# Designing a minibinder against a Kickxellomycotina Arf-GAP domain

The target was an Arf-GAP domain-containing protein from the fungal group Kickxellomycotina, and the sequence used may be a single domain of it. The site was a surface of helices, strands and loops where exposed hydrophobic side chains lay among charged ones.

Target sequence: MQERHEKILVAMTKEPANALCADCGQPGPRWASWNIGVFLCIRCSGFHRKMGTHISKVKSISLDVWTAEQIEAIQAKGNAKVNAQYNPNAELHPPPSGDREMEQYIRNKYERRLFMTQSSRVSTPTLTHPILNGSILGPMSMDLAGP

Starting 66-residue minibinder: SEEDEMQAKAKYTEEQLRRLIKEAIENIRYFARMAKKSDLPEVYLSMKEYVDRLLYKLVKLYRALQ

At the start, the binder's second and third helices covered the target's Trp31, Ile42 and Leu63, a patch bordered by Arg30, Arg43, Arg49, Lys50 and Asp64. All structures and binding effects here came from computation, not experiment. Each candidate was made from the parent, meaning the best design so far, and compared with it. Mutated residues always belong to the binder.

1. Lys11→Arg, Phe31→Gln and Lys57→Arg were combined. The lysines had touched the target's Glu3 and Leu63 respectively, while Phe31, on helix 2, had rested against target Trp31, Ile42 and Gly46. The set was predicted to be very harmful, and the binder could not be placed reliably. Since both lysine mutations kept their charge, the likeliest cause was the exchange of a hydrophobic ring for a polar amide.

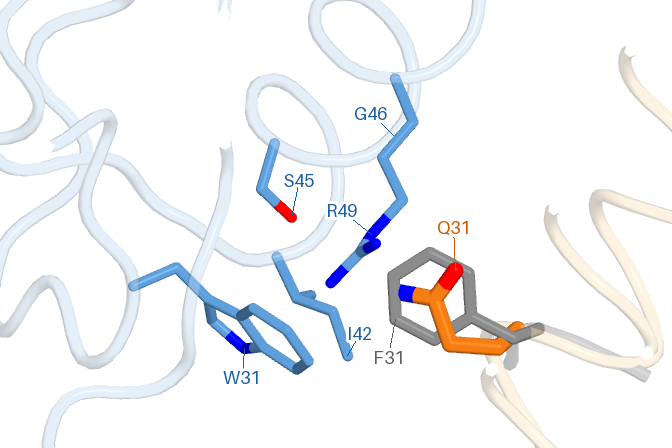
Phe31→Gln is shown with the old side chain in gray, the new one in orange, and target residues including Trp31, Ile42 and Gly46 in blue. Only one of the repeated predictions is pictured each time, with dashes for its possible hydrogen bonds; the text follows the consensus of the predictions, so the two can differ.

2. Tyr30→Met and Phe31→His changed adjacent rings on helix 2. Tyr30 had lain against target Ile42 and Arg43, and Phe31 against target Trp31, Ile42 and Gly46. This candidate was expected to be a weaker binder. Met30 kept the tyrosine's partners, whereas His31 touched target Trp31 and hydrogen-bonded to Arg49 but left Ile42. Lost hydrophobic cover probably outweighed the salt bridges gained elsewhere.

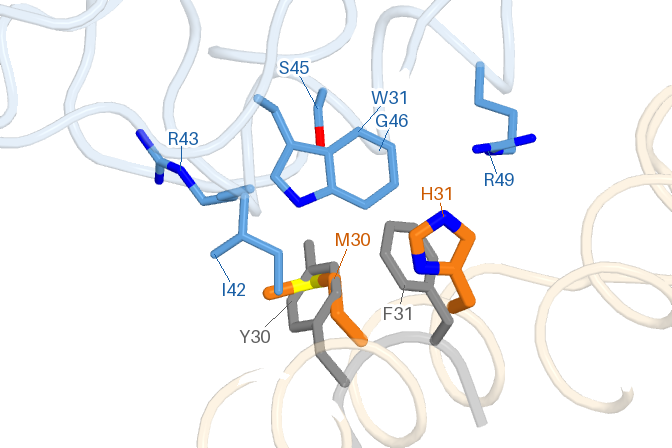
Phe31→His and Tyr30→Met are shown near target Trp31, Ile42, Arg43 and Arg49.

3. Asn27→Tyr, Phe31→Trp and Met47→Glu came next. Asn27 had hydrogen-bonded to target Trp31, Phe31 had touched the same ring, and Met47, on helix 3, had lain along target Arg49 and Lys50. The result was far inferior by the score. The binder shifted, and although Tyr27 met target Trp31 and Ile42 and Glu47 paired with target Arg49, Trp31 of the binder found no lasting partner. The larger rings may not have fitted.

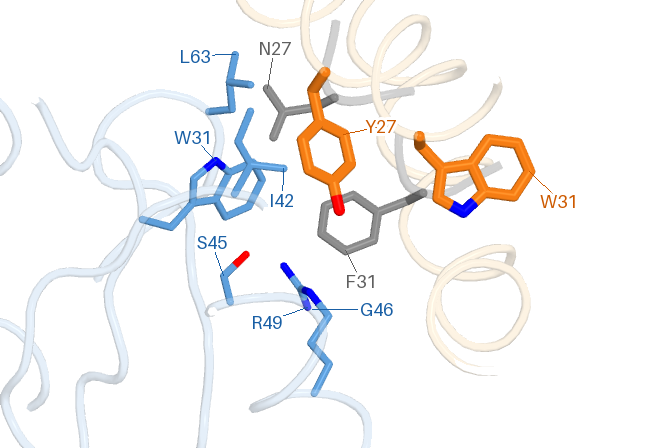
Asn27→Tyr and Phe31→Trp are shown with target Trp31, Ile42, Arg49 and Leu63.

4. Ala24→Glu, Val43→Ile and Met47→Arg altered residues that had touched, in order, the target's Leu63, its Lys50, and both its Arg49 and Lys50. The candidate was predicted to bind much more weakly. No dependable complex emerged, but an acid beside a leucine and an arginine facing basic side chains were both plausible causes.

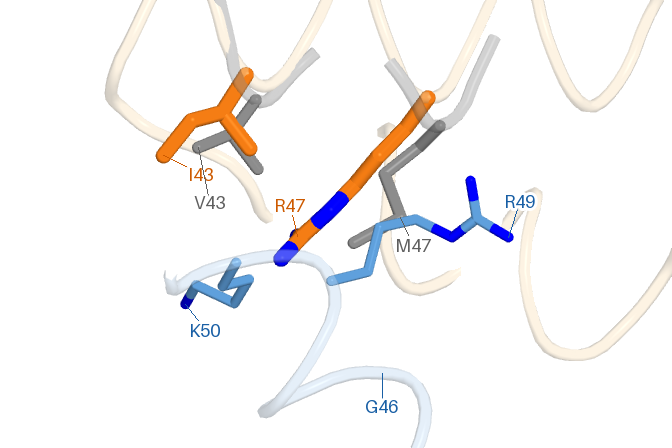
Met47→Arg and Val43→Ile are laid onto the parent's pose beside target Gly46, Arg49 and Lys50.

5. Tyr12→Arg, Asn27→Asp and Tyr50→Lys were made together. Tyr12, in a loop, had grazed target Glu6, and Asn27 had hydrogen-bonded to target Trp31. Tyr50, on helix 3, had contacted target Trp31 and Arg49 and hydrogen-bonded to Asp64. The combination was predicted to be helpful and became the parent. Asp27 kept the hydrogen bond and added a salt bridge to target Arg30. The new Lys50 paired with target Asp64 despite lying near the like-charged Arg49, which now paired with binder Glu49. Arg12 had no stable contact. Better charge matching probably contributed, though no mutation was tested alone.

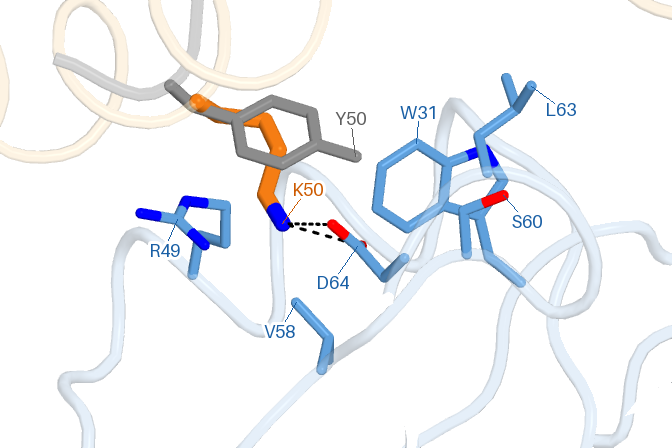
Tyr50→Lys is shown among target Trp31, Arg49, Leu63 and Asp64.

6. Gln7→Tyr, on helix 1, and Arg12→Tyr, in the following loop, replaced residues with no lasting hold on the target. The pair was predicted to be harmless but brought no gain, and was not kept. Tyr12 hydrogen-bonded to target Glu6 and Tyr7 found no partner, suggesting that this edge mattered little in the current pose.

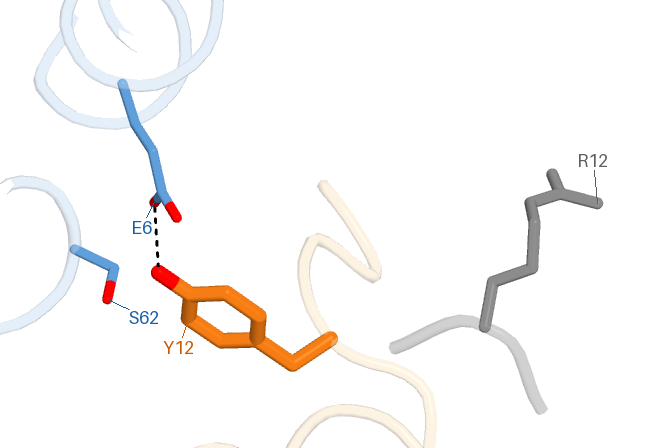
Arg12→Tyr is shown near target Glu6 and Ser62, with the parent laid onto the new pose.

7. Ala24→Tyr, Asp27→Ser and Phe31→His all fell on helix 2. Ala24 had touched target Leu63, Asp27 had engaged target Arg30, Trp31 and Ile42, and Phe31 had met target Trp31, Ile42 and Arg49. A much weaker binder was expected. In a shifted pose, Tyr24 hydrogen-bonded to target Ser62, and His31 to target Ser45 and Arg49, while Ser27 touched only target Trp31. The new bonds apparently could not replace the lost salt bridge and hydrophobic contact.

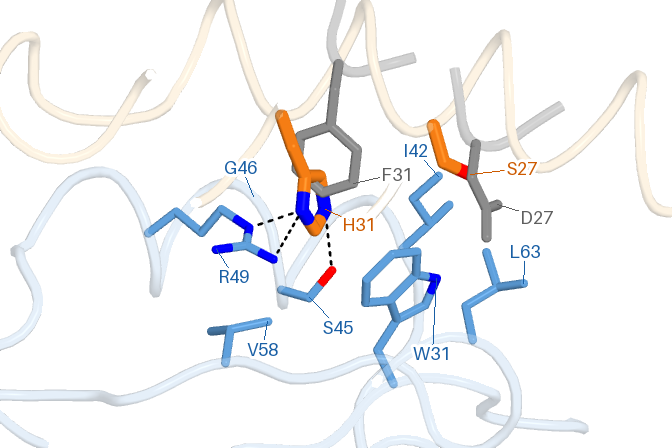
Phe31→His and Asp27→Ser are shown with target Trp31, Ile42, Ser45 and Arg49.

8. Met47→Trp and Glu49→Gln changed helix 3, where Met47 had lain along target Arg49 and Lys50 and Glu49 had paired with that arginine. By the score, the candidate was far inferior. Trp47 touched target Gly46 and Lys50 but not Arg49, Gln49 had no partner, and binder Met34 lost its contact with target Gly46 and Lys50. The bulky indole may have displaced Met34, although its effect could not be separated from the missing salt bridge.

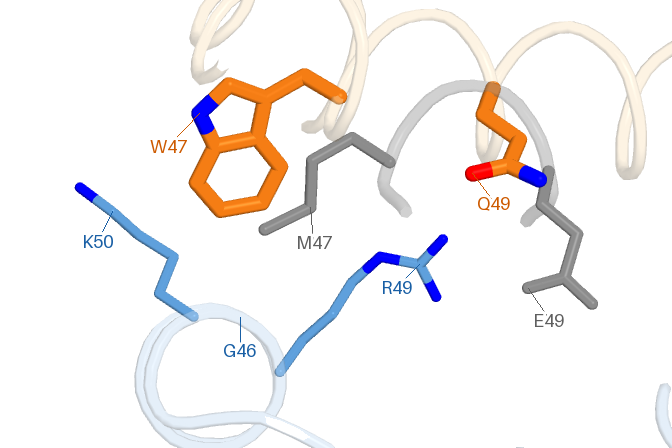
Met47→Trp and Glu49→Gln are shown beside target Gly46, Arg49 and Lys50.

9. Glu23→Lys, Tyr30→Ala and Glu49→Gln followed. The glutamates had formed salt bridges with target Arg30 and Arg49 respectively, and Tyr30 had covered target Ile42 and hydrogen-bonded to the backbone of Arg43. These mutations were predicted to be very harmful, leaving no trustworthy pose. Reversing one charge and removing another opposite arginines, while deleting a ring, probably took away too much at once.

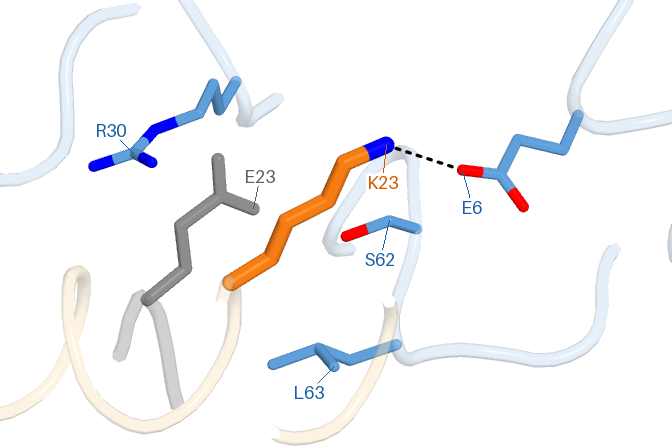
Glu23→Lys is shown with target Glu6, Arg30, Ser62 and Leu63.

10. Ser46→Ala and Lys50→Gln lay a turn apart on helix 3. The serine had hydrogen-bonded to target Arg49, and the lysine had touched target Trp31 and Arg49 and paired with Asp64. Predicted binding was about unchanged, and the parent stayed. Ala46 kept a backbone hydrogen bond to target Arg49, while Gln50 still touched target Trp31 and Arg49. Losing the salt bridge may have been offset by relief from like-charge repulsion.

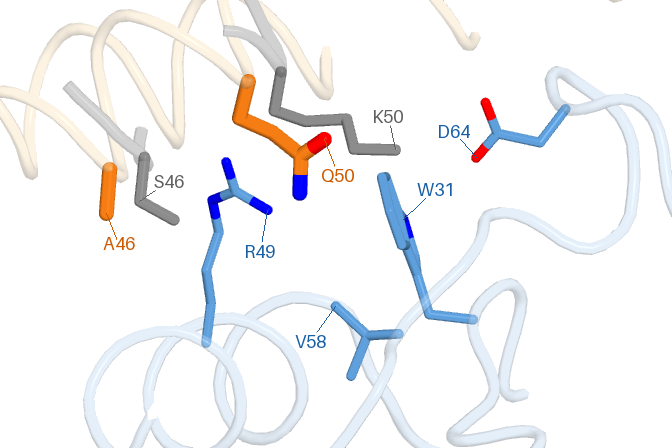
Lys50→Gln and Ser46→Ala are shown near target Trp31, Arg49, Val58 and Asp64.

11. Leu20→Thr, Tyr30→Leu and Glu49→Gln replaced a contact with target Leu63, a ring over target Ile42 and Arg43, and the partner of target Arg49. The candidate was predicted to bind far more weakly, and its position on the target was uncertain. Smaller side chains on helix 2 may have covered the patch poorly. Gln49 was also suspect, having appeared in candidates 8 and 9, but never alone.

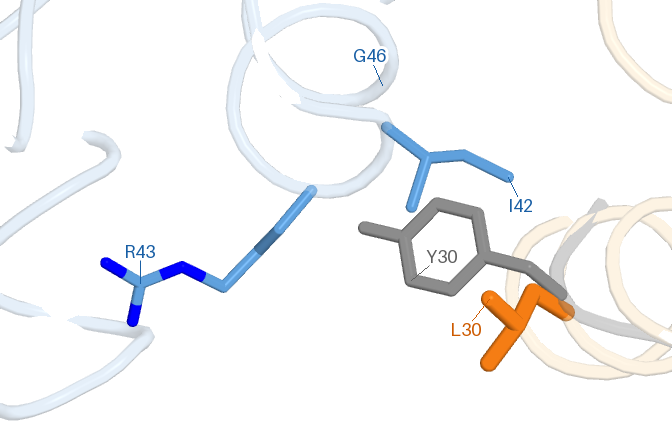
Tyr30→Leu is laid onto the parent's pose beside target Ile42, Arg43 and Gly46.

12. Gln7→Tyr, Asp52→Met and Leu54→Lys were combined. Of the old residues only Leu54, on helix 3, had steadily touched the target, at Leu63. This candidate was predicted to bind more tightly and became the parent. The binder shifted, with Lys54 keeping the leucine contact and forming a salt bridge to target Asp64. Tyr7 hydrogen-bonded to the backbone of target Leu63 and, like binder Met6, touched target Val65. Met52 stayed unengaged, and binder Asp27 left target Trp31. The gain plausibly came from a broader grip on this target loop, though Tyr7 had brought no evident benefit in candidate 6.

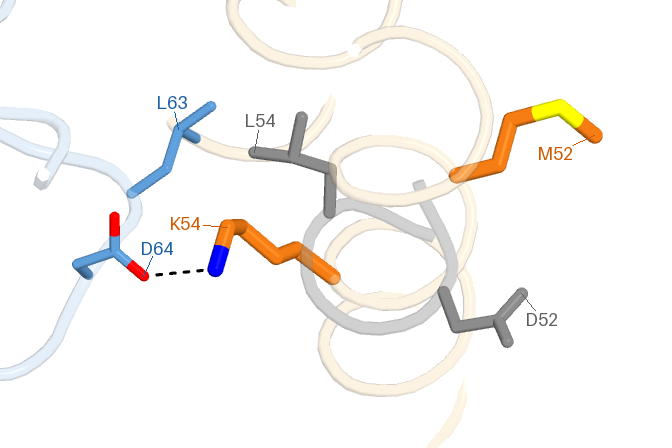
Leu54→Lys and Asp52→Met are shown with target Leu63 and Asp64.

13. Ser46→Ala and Lys50→Tyr changed neighbors of target Arg49, which the serine now only brushed and the lysine lay against. The candidate was level with the parent by the score and was set aside. Tyr50 reached target Trp31 and Arg49 and hydrogen-bonded to Asp64, but binder Lys54 no longer nestled against target Leu63 and Asp64. One set of contacts seemed to have been traded for another.

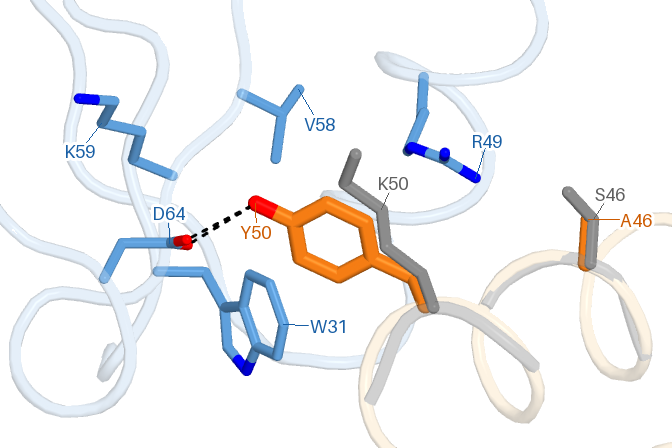
Lys50→Tyr and Ser46→Ala are shown beside target Trp31, Arg49 and Asp64.

14. Ser46→Ala and Lys50→Tyr, both next to target Arg49, were joined by Leu58→Phe, where the leucine had skimmed target Leu63. The mutations were predicted to be harmless, without improvement, and were not carried forward. Phe58 made fuller contact with target Leu63, and the trade between binder positions 50 and 54 recurred. Extra bulk this far along helix 3 appeared to add little.

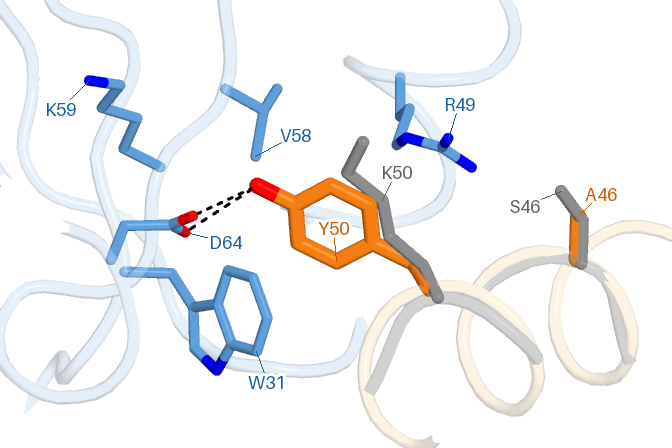
Lys50→Tyr and Ser46→Ala are shown among target Trp31, Arg49, Val58, Lys59 and Asp64.

15. Leu20→Lys, Leu40→Gln and Lys50→Tyr spanned the interface. Leu20 had touched target Ser62 and Leu63, the loop residue Leu40 had touched target Asp99, Arg100 and Glu103, and the lysine had touched target Arg49. An about equally strong binder was expected, so the parent remained. Lys20 paired with target Glu6, Gln40 hydrogen-bonded to the target's Lys50, and Tyr50 again bonded to target Asp64. These polar gains may have balanced the lost packing, including that of binder Met6.

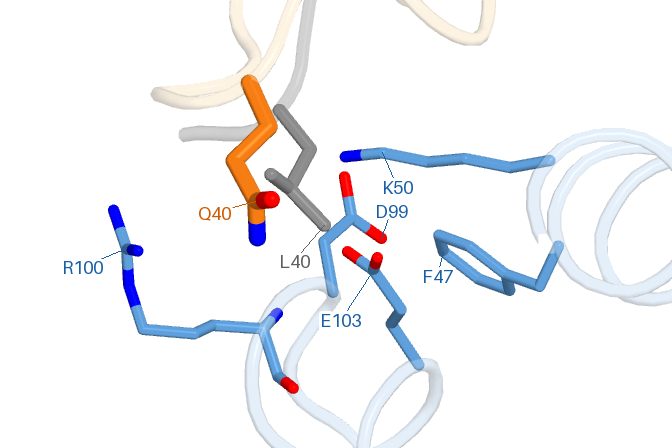
Leu40→Gln is shown with target Phe47, Lys50, Asp99, Arg100 and Glu103.

16. Ala10→Ser, Ala24→Tyr and Lys50→Tyr replaced residues lying against target Gln2, Leu63 and Arg49 respectively. The candidate was inferior by the score. Ser10 lost its contact, Tyr24 reached only the same leucine, and binder Met6 left target Val65 and Thr67. Because Tyr50 had been tolerated in other combinations, one or both alanine mutations were the likelier cause.

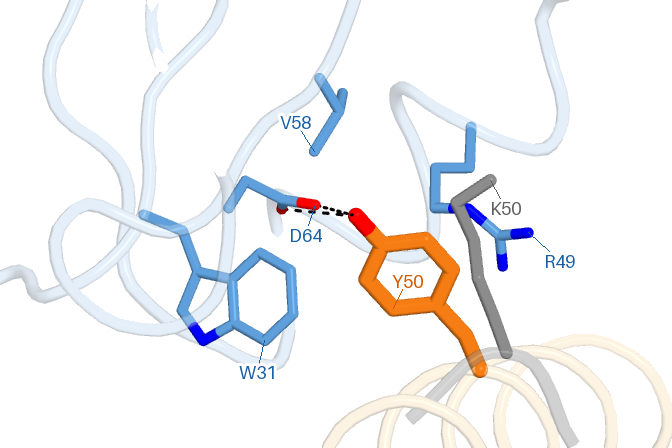
Lys50→Tyr is shown near target Trp31, Arg49, Val58 and Asp64.

17. Asp27→Asn, Glu49→Arg and Lys54→Asn were made together. Asp27 had paired with target Arg30 and Lys54 with target Asp64, whereas Glu49 had no stable partner in this parent. Predicted binding hardly moved, and the mutations were not kept. Asn27 hydrogen-bonded to target Trp31, Asn54 bonded to target Asp64 and the backbone of Leu63, and the new arginine remained free. Hydrogen bonds seemed able to stand in for the salt bridges.

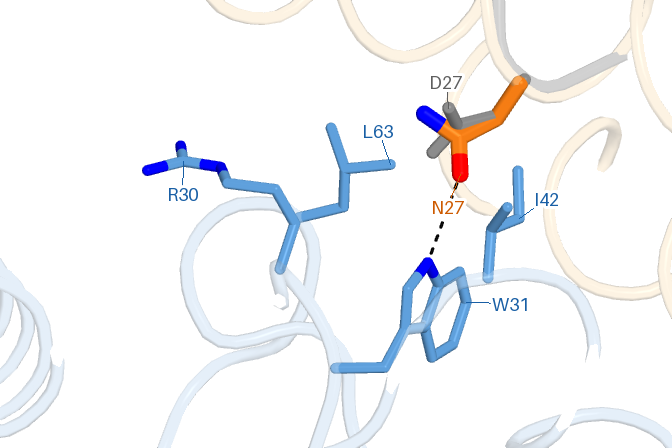
Asp27→Asn is shown with target Arg30, Trp31, Ile42 and Leu63.

18. Arg12→Tyr and Asp39→Glu changed two binder loops. Arg12 had lightly brushed target Ser62, Asp64 and Val65, while Asp39 had paired with target Arg100 but sat near the acidic Asp99 and Glu101. The candidate was expected to be a stronger binder and became the parent. Tyr12 rested on target Gln2, and Glu39 kept the salt bridge while clearing target Asp99, though not Glu101. Binder Gln16 also bonded to target Glu3, and binder Glu42 paired with target Lys50. The longer acid may have eased repulsion, but neither mutation was isolated.

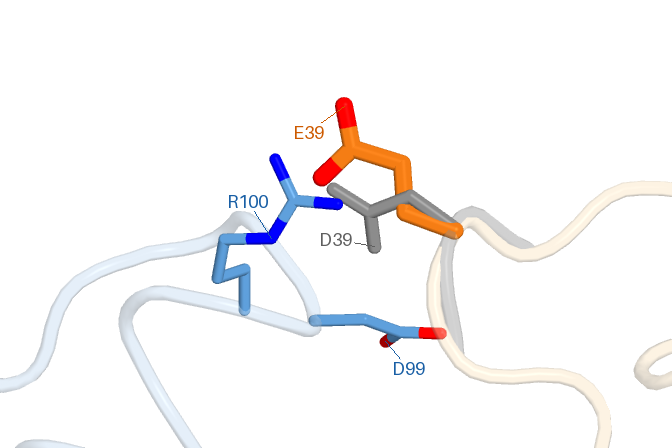
Asp39→Glu is shown beside target Asp99 and Arg100.

Candidate 18 was the best design overall, far superior to the start by the score and with a confidently predicted interface. It carried Gln7→Tyr, Asn27→Asp, Asp39→Glu, Tyr50→Lys, Asp52→Met and Leu54→Lys, with position 12 restored to tyrosine.

Final sequence: SEEDEMYAKAKYTEEQLRRLIKEAIEDIRYFARMAKKSELPEVYLSMKEKVMRKLYKLVKLYRALQ

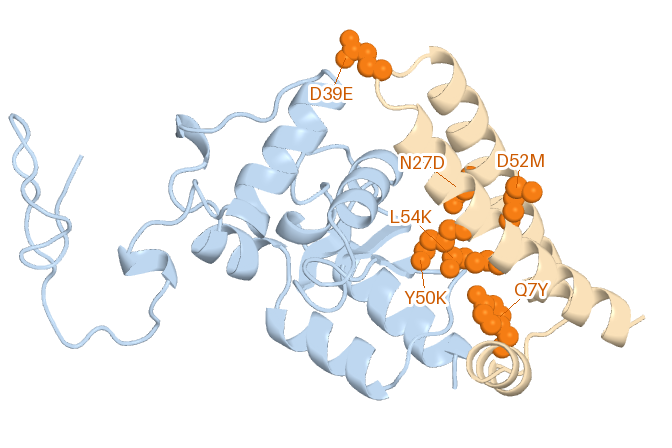
The final complex is shown with the target in pale blue, the binder in pale orange, and side chains that differ from the start as orange spheres.

The predictions favored a hydrophobic center of well-fitted side chains: binder Leu20 and a small Ala24 over target Leu63, aromatic Tyr30 and Phe31 over target Ile42, and flexible Met47 by target Trp31 and Arg49. Around it they favored complementary polar groups, with acids at binder positions 23 and 27 facing target Arg30, glutamates at 39 and 42 facing target Arg100 and Lys50, and lysine at 54 facing target Asp64. Asparagines at 27 and 54 together served about as well, and binder position 50 tolerated lysine, glutamine or tyrosine. Binder Met6 and Tyr7 extended the interface to target Val65.

The predictions disfavored every candidate that replaced binder Ala24, Tyr30, Phe31 or Met47, reversed the charge of Glu23, or removed Glu49 while it was paired with target Arg49. Since these mutations always came in combinations, the case against each was an inference. Overall, the computed results favored preserving the center's shape and hydrophobicity while adding contacts around its edge.